User: The target is a desulfoferrodoxin family protein from Bacillota: MPTKAADEEKLDVSQIENDWFITSDHPMTKEHYISFIAFATGEQVLVIKQYPEWALQTRIPKRKHGMLLWYCTKHGLFYQLI
The starting binder is a nanobody, numbered sequentially along its chain: QVQLVESGGGLVQAGGSLRLSCAASGSFDIVYIMGWYRQAPGKQREVVATSLISGRTNYADSVKGRFTISRDNDKNTVDLQMNNLKPEDTADYYCRAAVGYPSRRSAYYWGQGTQVTVSS

In silico complex, binder last:
Amino acid sequence: MPTKAADEEKLDVSQIENDWFITSDHPMTKEHYISFIAFATGEQVLVIKQYPEWALQTRIPKRKHGMLLWYCTKHGLFYQLI
Amino acid sequence: QVQLVESGGGLVQAGGSLRLSCAASGSFDIVYIMGWYRQAPGKQREVVATSLISGRTNYADSVKGRFTISRDNDKNTVDLQMNNLKPEDTADYYCRAAVGYPSRRSAYYWGQGTQVTVSS
Repeated sequence: MPTKAADEEKLDVSQIENDWFITSDHPMTKEHYISFIAFATGEQVLVIKQYPEWALQTRIPKRKHGMLLWYCTKHGLFYQLI
Repeated sequence: QVQLVESGGGLVQAGGSLRLSCAASGSFDIVYIMGWYRQAPGKQREVVATSLISGRTNYADSVKGRFTISRDNDKNTVDLQMNNLKPEDTADYYCRAAVGYPSRRSAYYWGQGTQVTVSS
């Protein structure tokens, strides 16, 4: 069961055109990184891999409602509603 | 190529203040995150403060209330105002930026560092 992210744990979500732009200052080292970001809506889930040693960043189509999930290799699965 | 140049380090008495500055220059599309990290002798590099493109800021617990990060997106600069400095703040301070390019993943870039020494 995913853990609800506290405010300080949330990924940074901003709007660029018709997309959500996702970033974070979370560690992205080989030993401690976010390995994927998922955006779950109605009947669809978009999963985007993230890679250690690169900054966490992705751009996803904006939807009115959804759940953003991500997996931290040290602390497990987190979610936030967007 | 992206270059980060830090300035503002030095020697200061405990209780004093310093302002560090970092400017990003070179070939890039967007600077997503700018932040300050520090490394004391014999310790691992640790995050001090970060400023995200949305304006959100984060601080290490050890510096909350004493340090303030500020960012100028027009100049691609980030400053760290350090108040009420303690000997424990003595370290090399490094600027880091997460930089985006068209059709490429965002890369991290580091400055060469600036030394801060806080004497008792």
Where does it sit?

Model: The site includes target residues D7, E8, K10 to S14, F21, T23 to H26, M28 and E53 to Q57, mixing acidic side chains, aromatics and exposed backbone. The nanobody's CDR2 faces target K10, D12 and D25, CDR1 lies against F21, S24 and Q57, and CDR3 runs along W54 to Q57. All structures and binding outcomes here are computed predictions, with no assay behind them.

User: With that as the baseline, what do I33->T and T50->D do?

Model: Binder I33 rests against target S24, and binder T50 hydrogen bonds to target D25. The pair is expected to reduce affinity, and no reliable pose emerges. An aspartate beside target D25 probably brings charge repulsion, though the swaps are not separated.

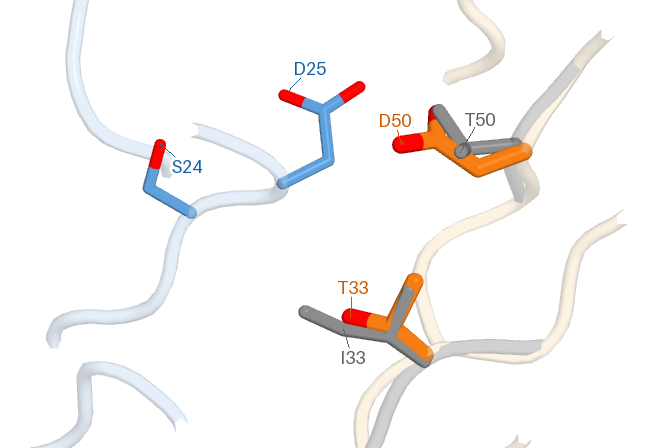
I33->T and T50->D overlaid on the baseline pose near target S24 and D25, with old side chains gray, new ones orange and target residues blue. Here and below, any dashes link polar atoms that lie close in one sampled model; only those that persist from model to model count as bonds in the text.

User: How about A98->K, S106->R and Y108->W in CDR3?

Model: A98 grazes target A55. S106 pairs its backbone with that of target A55 and hydrogen bonds to target Q57, while Y108 lies on target W54 and A55. This candidate is expected to reduce affinity. Its placement is uncertain, but three larger side chains may crowd this stretch.

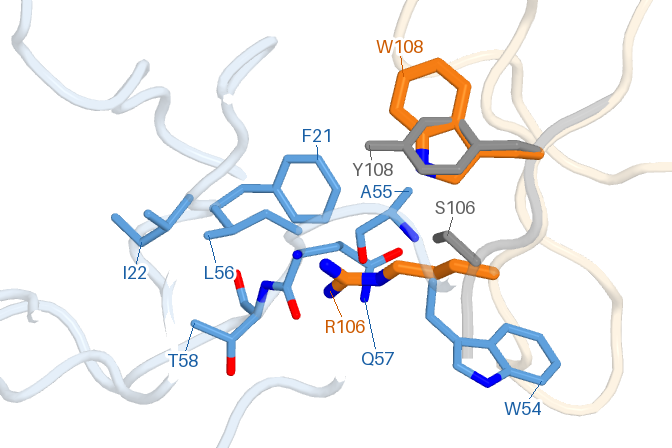
S106->R and Y108->W overlaid on the baseline pose near target W54 to Q57.

User: And going smaller, with S54->G and S106->A?

Model: Binder S54 hydrogen bonds to target D12, as S106 does to target Q57. The predictions point to reduced affinity, without a dependable pose. Both swaps remove a hydroxyl, and either loss could matter.

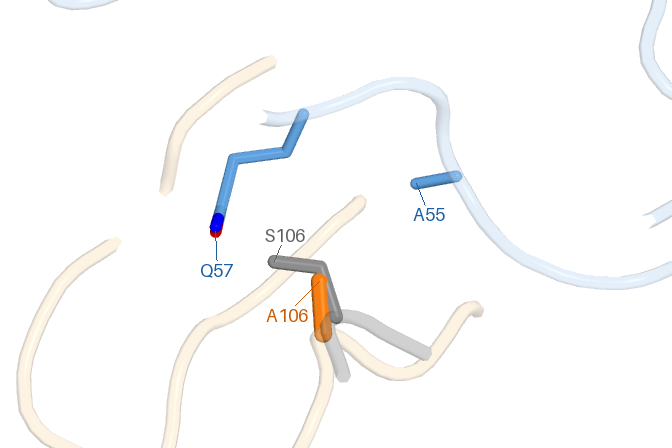
S106->A overlaid on the baseline pose beside target A55 and Q57.

User: What happens with L52->P and R56->W in CDR2?

Model: L52 sits against target D12 and D25, and R56 hydrogen bonds to the backbone of target K10. Together the swaps are expected to reduce affinity. The complex is poorly defined; proline may distort the loop, and tryptophan lacks arginine's flexible reach.

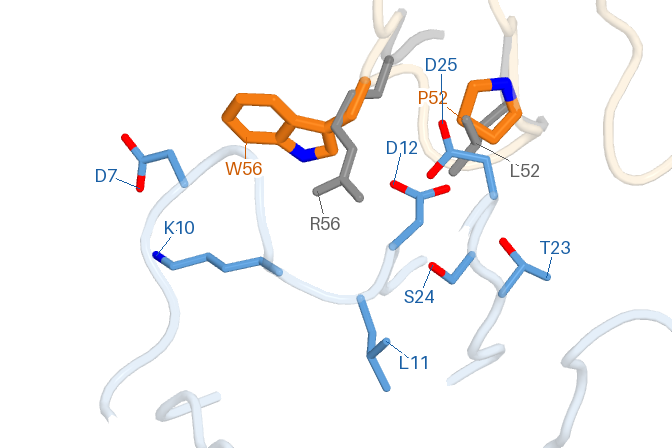
L52->P and R56->W overlaid on the baseline pose near target K10, D12 and D25.

User: What about the charged pair S54->D and Y108->R?

Model: These replace the serine bonded to target D12 and the ring covering target W54 and A55. Reduced affinity is expected, with no convincing placement. Aspartate would plausibly repel target D12, and losing the ring may add to the cost.

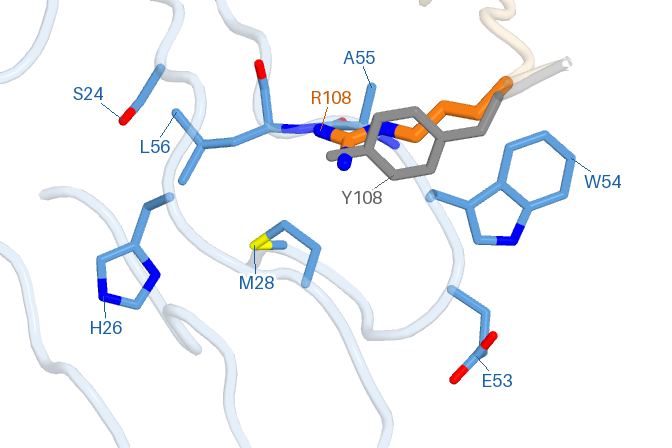
Y108->R overlaid on the baseline pose near target M28, W54 and A55.

User: How do S54->I and R56->N fare?

Model: The old residues hydrogen bond to target D12 and the target K10 backbone, respectively. The candidate is expected to reduce affinity, and its pose is unresolved. Isoleucine's side chain cannot hydrogen bond, and asparagine may be too short to replace arginine.

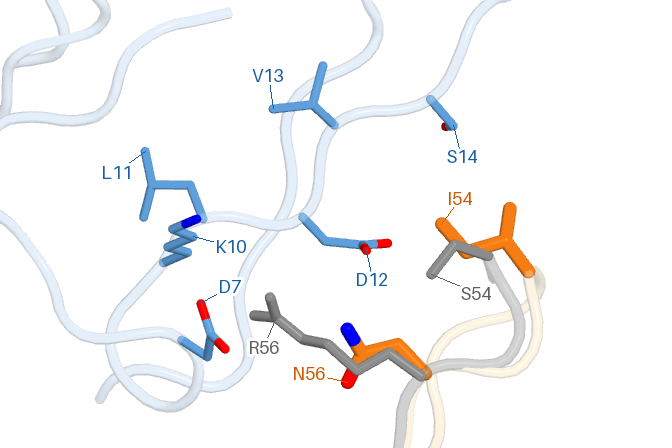
S54->I and R56->N overlaid on the baseline pose near target K10 and D12.

User: And R56->F alone?

Model: This takes away the arginine reaching the backbone of target K10. That is expected to reduce affinity by itself, and leaves no trustworthy pose. A long, positive hydrogen bond donor likely suits the surroundings of target D7 and D12 better than a ring.

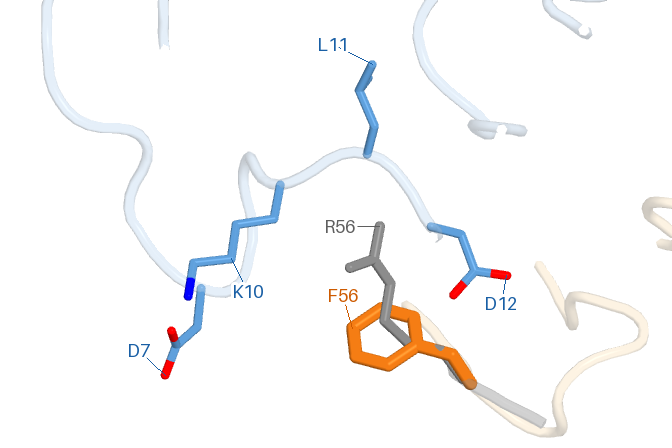
R56->F overlaid on the baseline pose near target D7, K10 and D12.

User: What does S106->D do by itself?

Model: The serine lies against target A55 and Q57, hydrogen bonding to both. With aspartate, predicted affinity falls and the binder has no clear placement. A carboxylate may fit badly so close to target backbone, where it cannot donate a hydrogen bond.

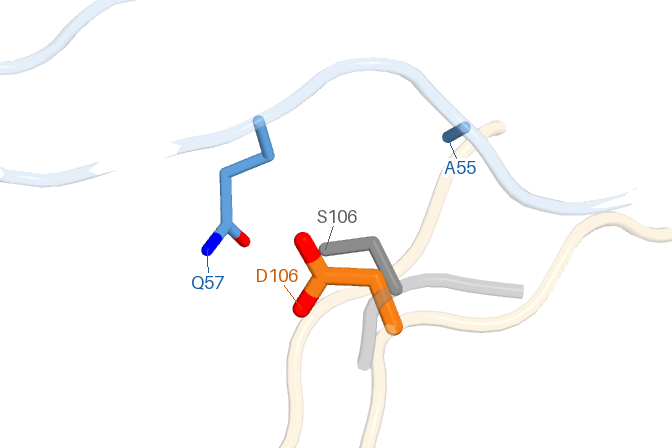
S106->D overlaid on the baseline pose beside target A55 and Q57.

User: What about the isomer swap L52->I?

Model: Leucine leans on target D12 and D25. Isoleucine is expected to reduce affinity, and no firm pose is found. Since size and hydrophobicity hardly change, shape is the likely cause, perhaps the branching next to the backbone.

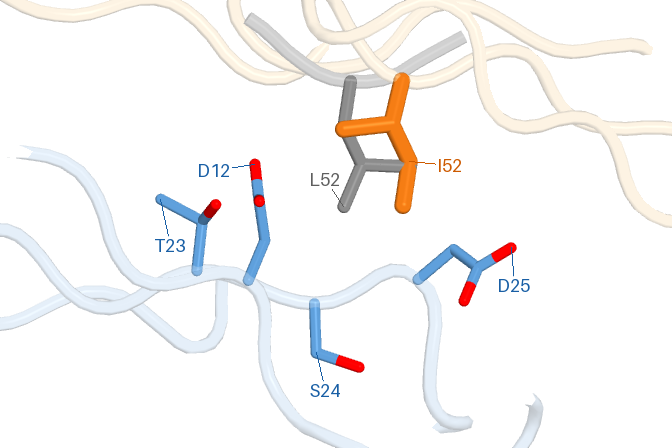
L52->I beside target D12, S24 and D25.

User: And S106->T, which keeps the hydroxyl?

Model: Serine uses that group on target Q57 while its backbone meets target A55. Threonine, too, is expected to reduce affinity. The pose is uncertain, but the result suggests little room for even an extra methyl.

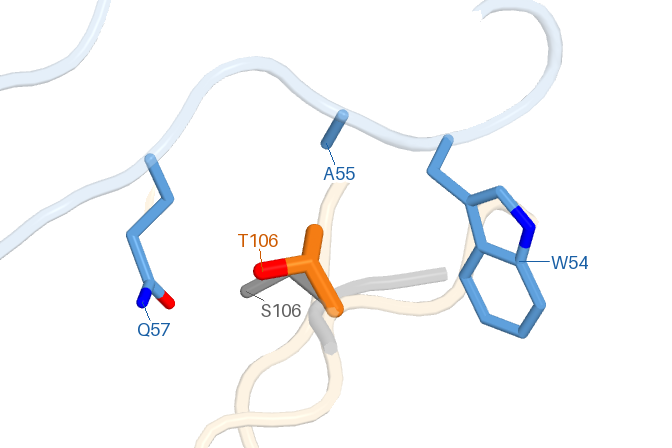
S106->T overlaid on the baseline pose near target W54, A55 and Q57.

User: What does I33->N do in CDR1?

Model: Isoleucine only packs against target S24. The swap is expected to enhance affinity, and joins the baseline. N33 hydrogen bonds to target T23 and the backbone of target S24, so an amide apparently satisfies polar groups that isoleucine cannot. Binder I53 also gains contact with target F21, and binder S54 adds a backbone hydrogen bond to target D12, while S106 stops packing on target Q57.

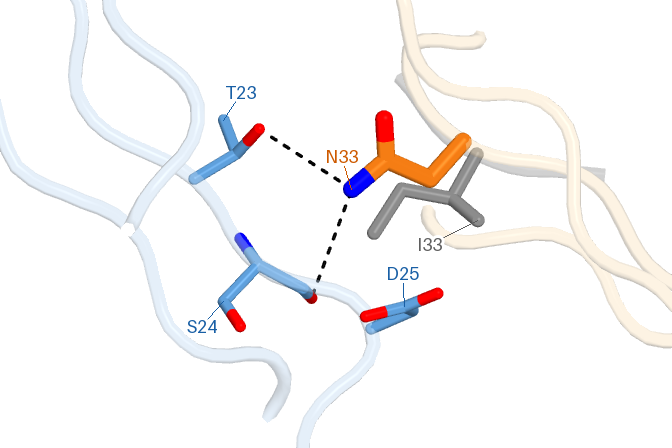
I33->N beside target T23, S24 and D25.

User: From there, what about S106->Y and Y108->E?

Model: S106 still hydrogen bonds to target A55 and Q57, and Y108 touches target M28, W54 and A55. The pair is expected to reduce affinity sharply, with no credible pose. Tyrosine may overfill the serine's space, while glutamate puts charge against a largely nonpolar patch.

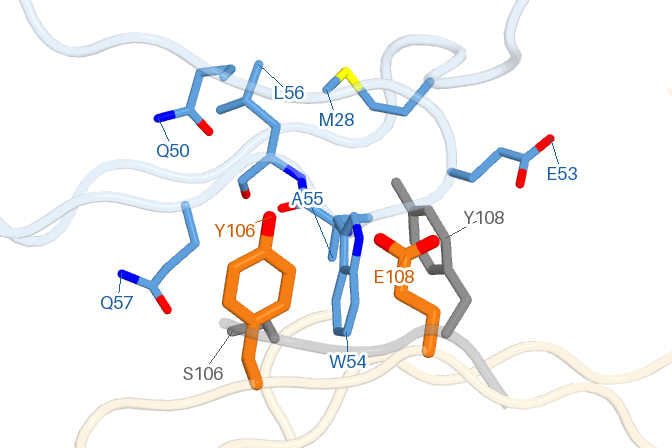
S106->Y and Y108->E overlaid on the baseline pose near target M28, W54, A55 and Q57.

User: How about Y32->F, N58->K and R104->G, one in each loop?

Model: Y32 rests on target F21, T23 and Q57, N58 hydrogen bonds to target D25, and R104 has no consistent partner. These swaps are expected to enhance affinity greatly, and all enter the baseline.

F32 keeps the ring contacts and adds target A55. K58 forms a salt bridge with target D25 and hydrogen bonds to the target E8 backbone, and the G104 backbone bonds to target Q57. Binder D29 gains a salt bridge with target R59, R56 shifts from target K10 to the target D7 backbone, and S106 trades its bond to target Q57 for another to the target A55 backbone. T50 stops packing on target D25. Charge pairing, closer ring packing and glycine's flexibility could each help, but none is isolated.

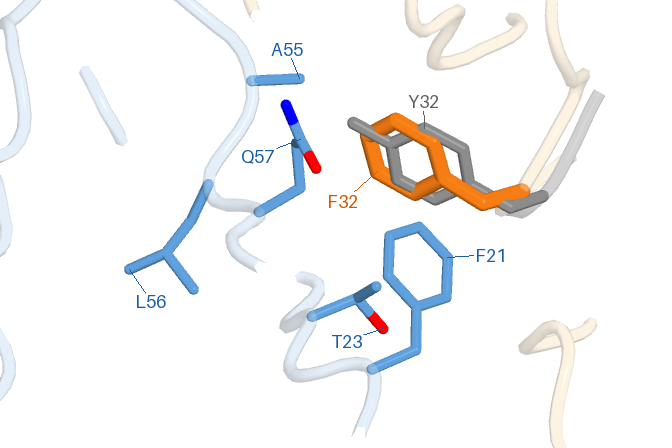
Y32->F among target F21, T23, A55 and Q57.

User: What happens with R105->S?

Model: R105 lies against target W54. A large reduction in affinity is expected, and the pose becomes unreliable. Arginine's long chain and flat, charged tip suit a tryptophan ring, and serine is probably too short to cover it.

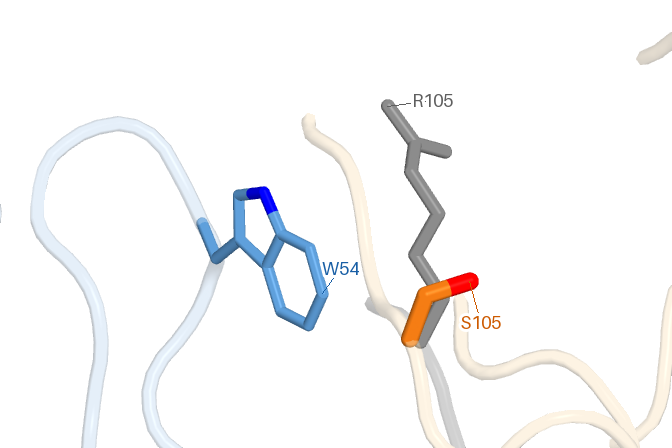
R105->S beside target W54.

User: And D29->Y, R56->H and A107->Y?

Model: D29 pairs with target R59, R56 bonds to the target D7 backbone, and A107 just brushes target A55. The candidate is expected to reduce affinity strongly, with no settled placement. Losing R56 fits the earlier pattern, but the broken salt bridge or added bulk may contribute.

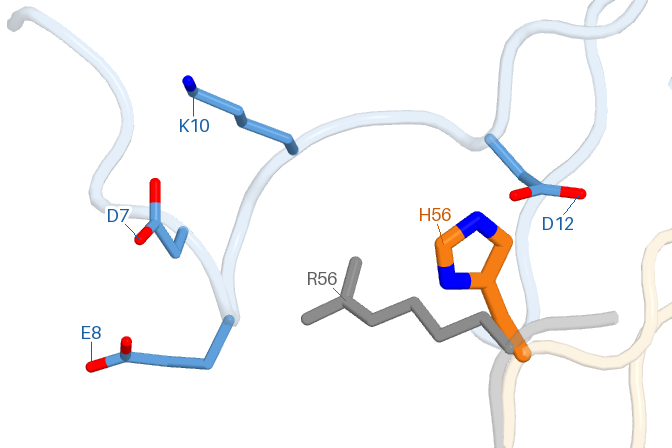
R56->H overlaid on the baseline pose near target D7, E8, K10 and D12.

User: What about L52->F with A107->L?

Model: L52 contacts target D12 and D25, while A107 sits at the edge of target A55. The pair is expected to enhance affinity and becomes the baseline. F52 adds target S24 to leucine's contacts, and L107 only skims target E53 and A55. The ring may cover more surface without isoleucine's early branch, though neither swap appears alone.

T50 packs on target D25 again, R56 regains the target K10 backbone, and K58 packs against target E8. The D29 salt bridge and the backbone bonds from binder S54 and G104 disappear, so those seem dispensable.

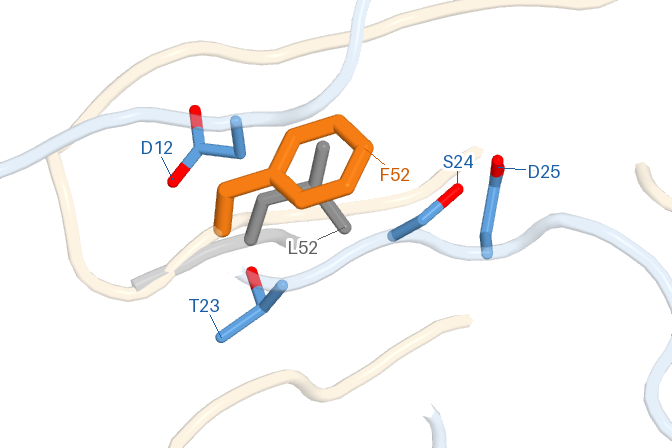
L52->F against target D12, T23, S24 and D25.

User: Which design comes out best overall?

Model: The one carrying Y32->F, I33->N, L52->F, N58->K, R104->G and A107->L. It has a confidently modelled interface and much higher predicted affinity than the start: QVQLVESGGGLVQAGGSLRLSCAASGSFDIVFNMGWYRQAPGKQREVVATSFISGRTKYADSVKGRFTISRDNDKNTVDLQMNNLKPEDTADYYCRAAVGYPSGRSLYYWGQGTQVTVSS

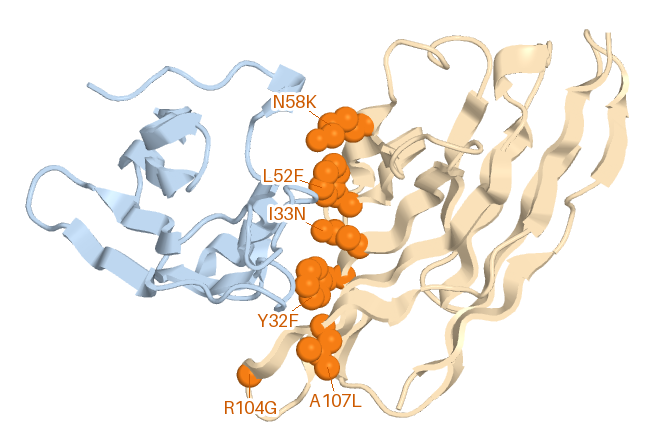
The final complex, with the target pale blue, the binder pale orange and side chains that differ from the start as orange spheres.

User: So what does this target want from a binder?

Model: The predictions favor hydrogen bond donors and positive charge facing its acidic residues. In the final design, binder T50 and K58 engage target D25, and binder S54 and R56 engage target D12. R56 and K58 also reach target backbone at D7, E8 and K10, and framework K64 forms a salt bridge with target E8.

They favor an amide at binder position 33 for target T23, and flat rings at 32 and 52, although both phenylalanines arrive with other swaps. Binder F32 and I53 cover target F21, and binder F52 spans target D12, S24 and D25. In CDR3, they favor a long arginine at 105 against target W54, a small serine at 106 along the target A55 backbone, and tyrosine kept at 108.

The clearest things to avoid, from single swaps, are isoleucine at binder position 52, phenylalanine at 56, serine at 105, and aspartate or threonine at 106. Acidic residues at 50 or 54 and replacements for Y108 also look unfavorable in the predictions, but that evidence comes only from combined swaps.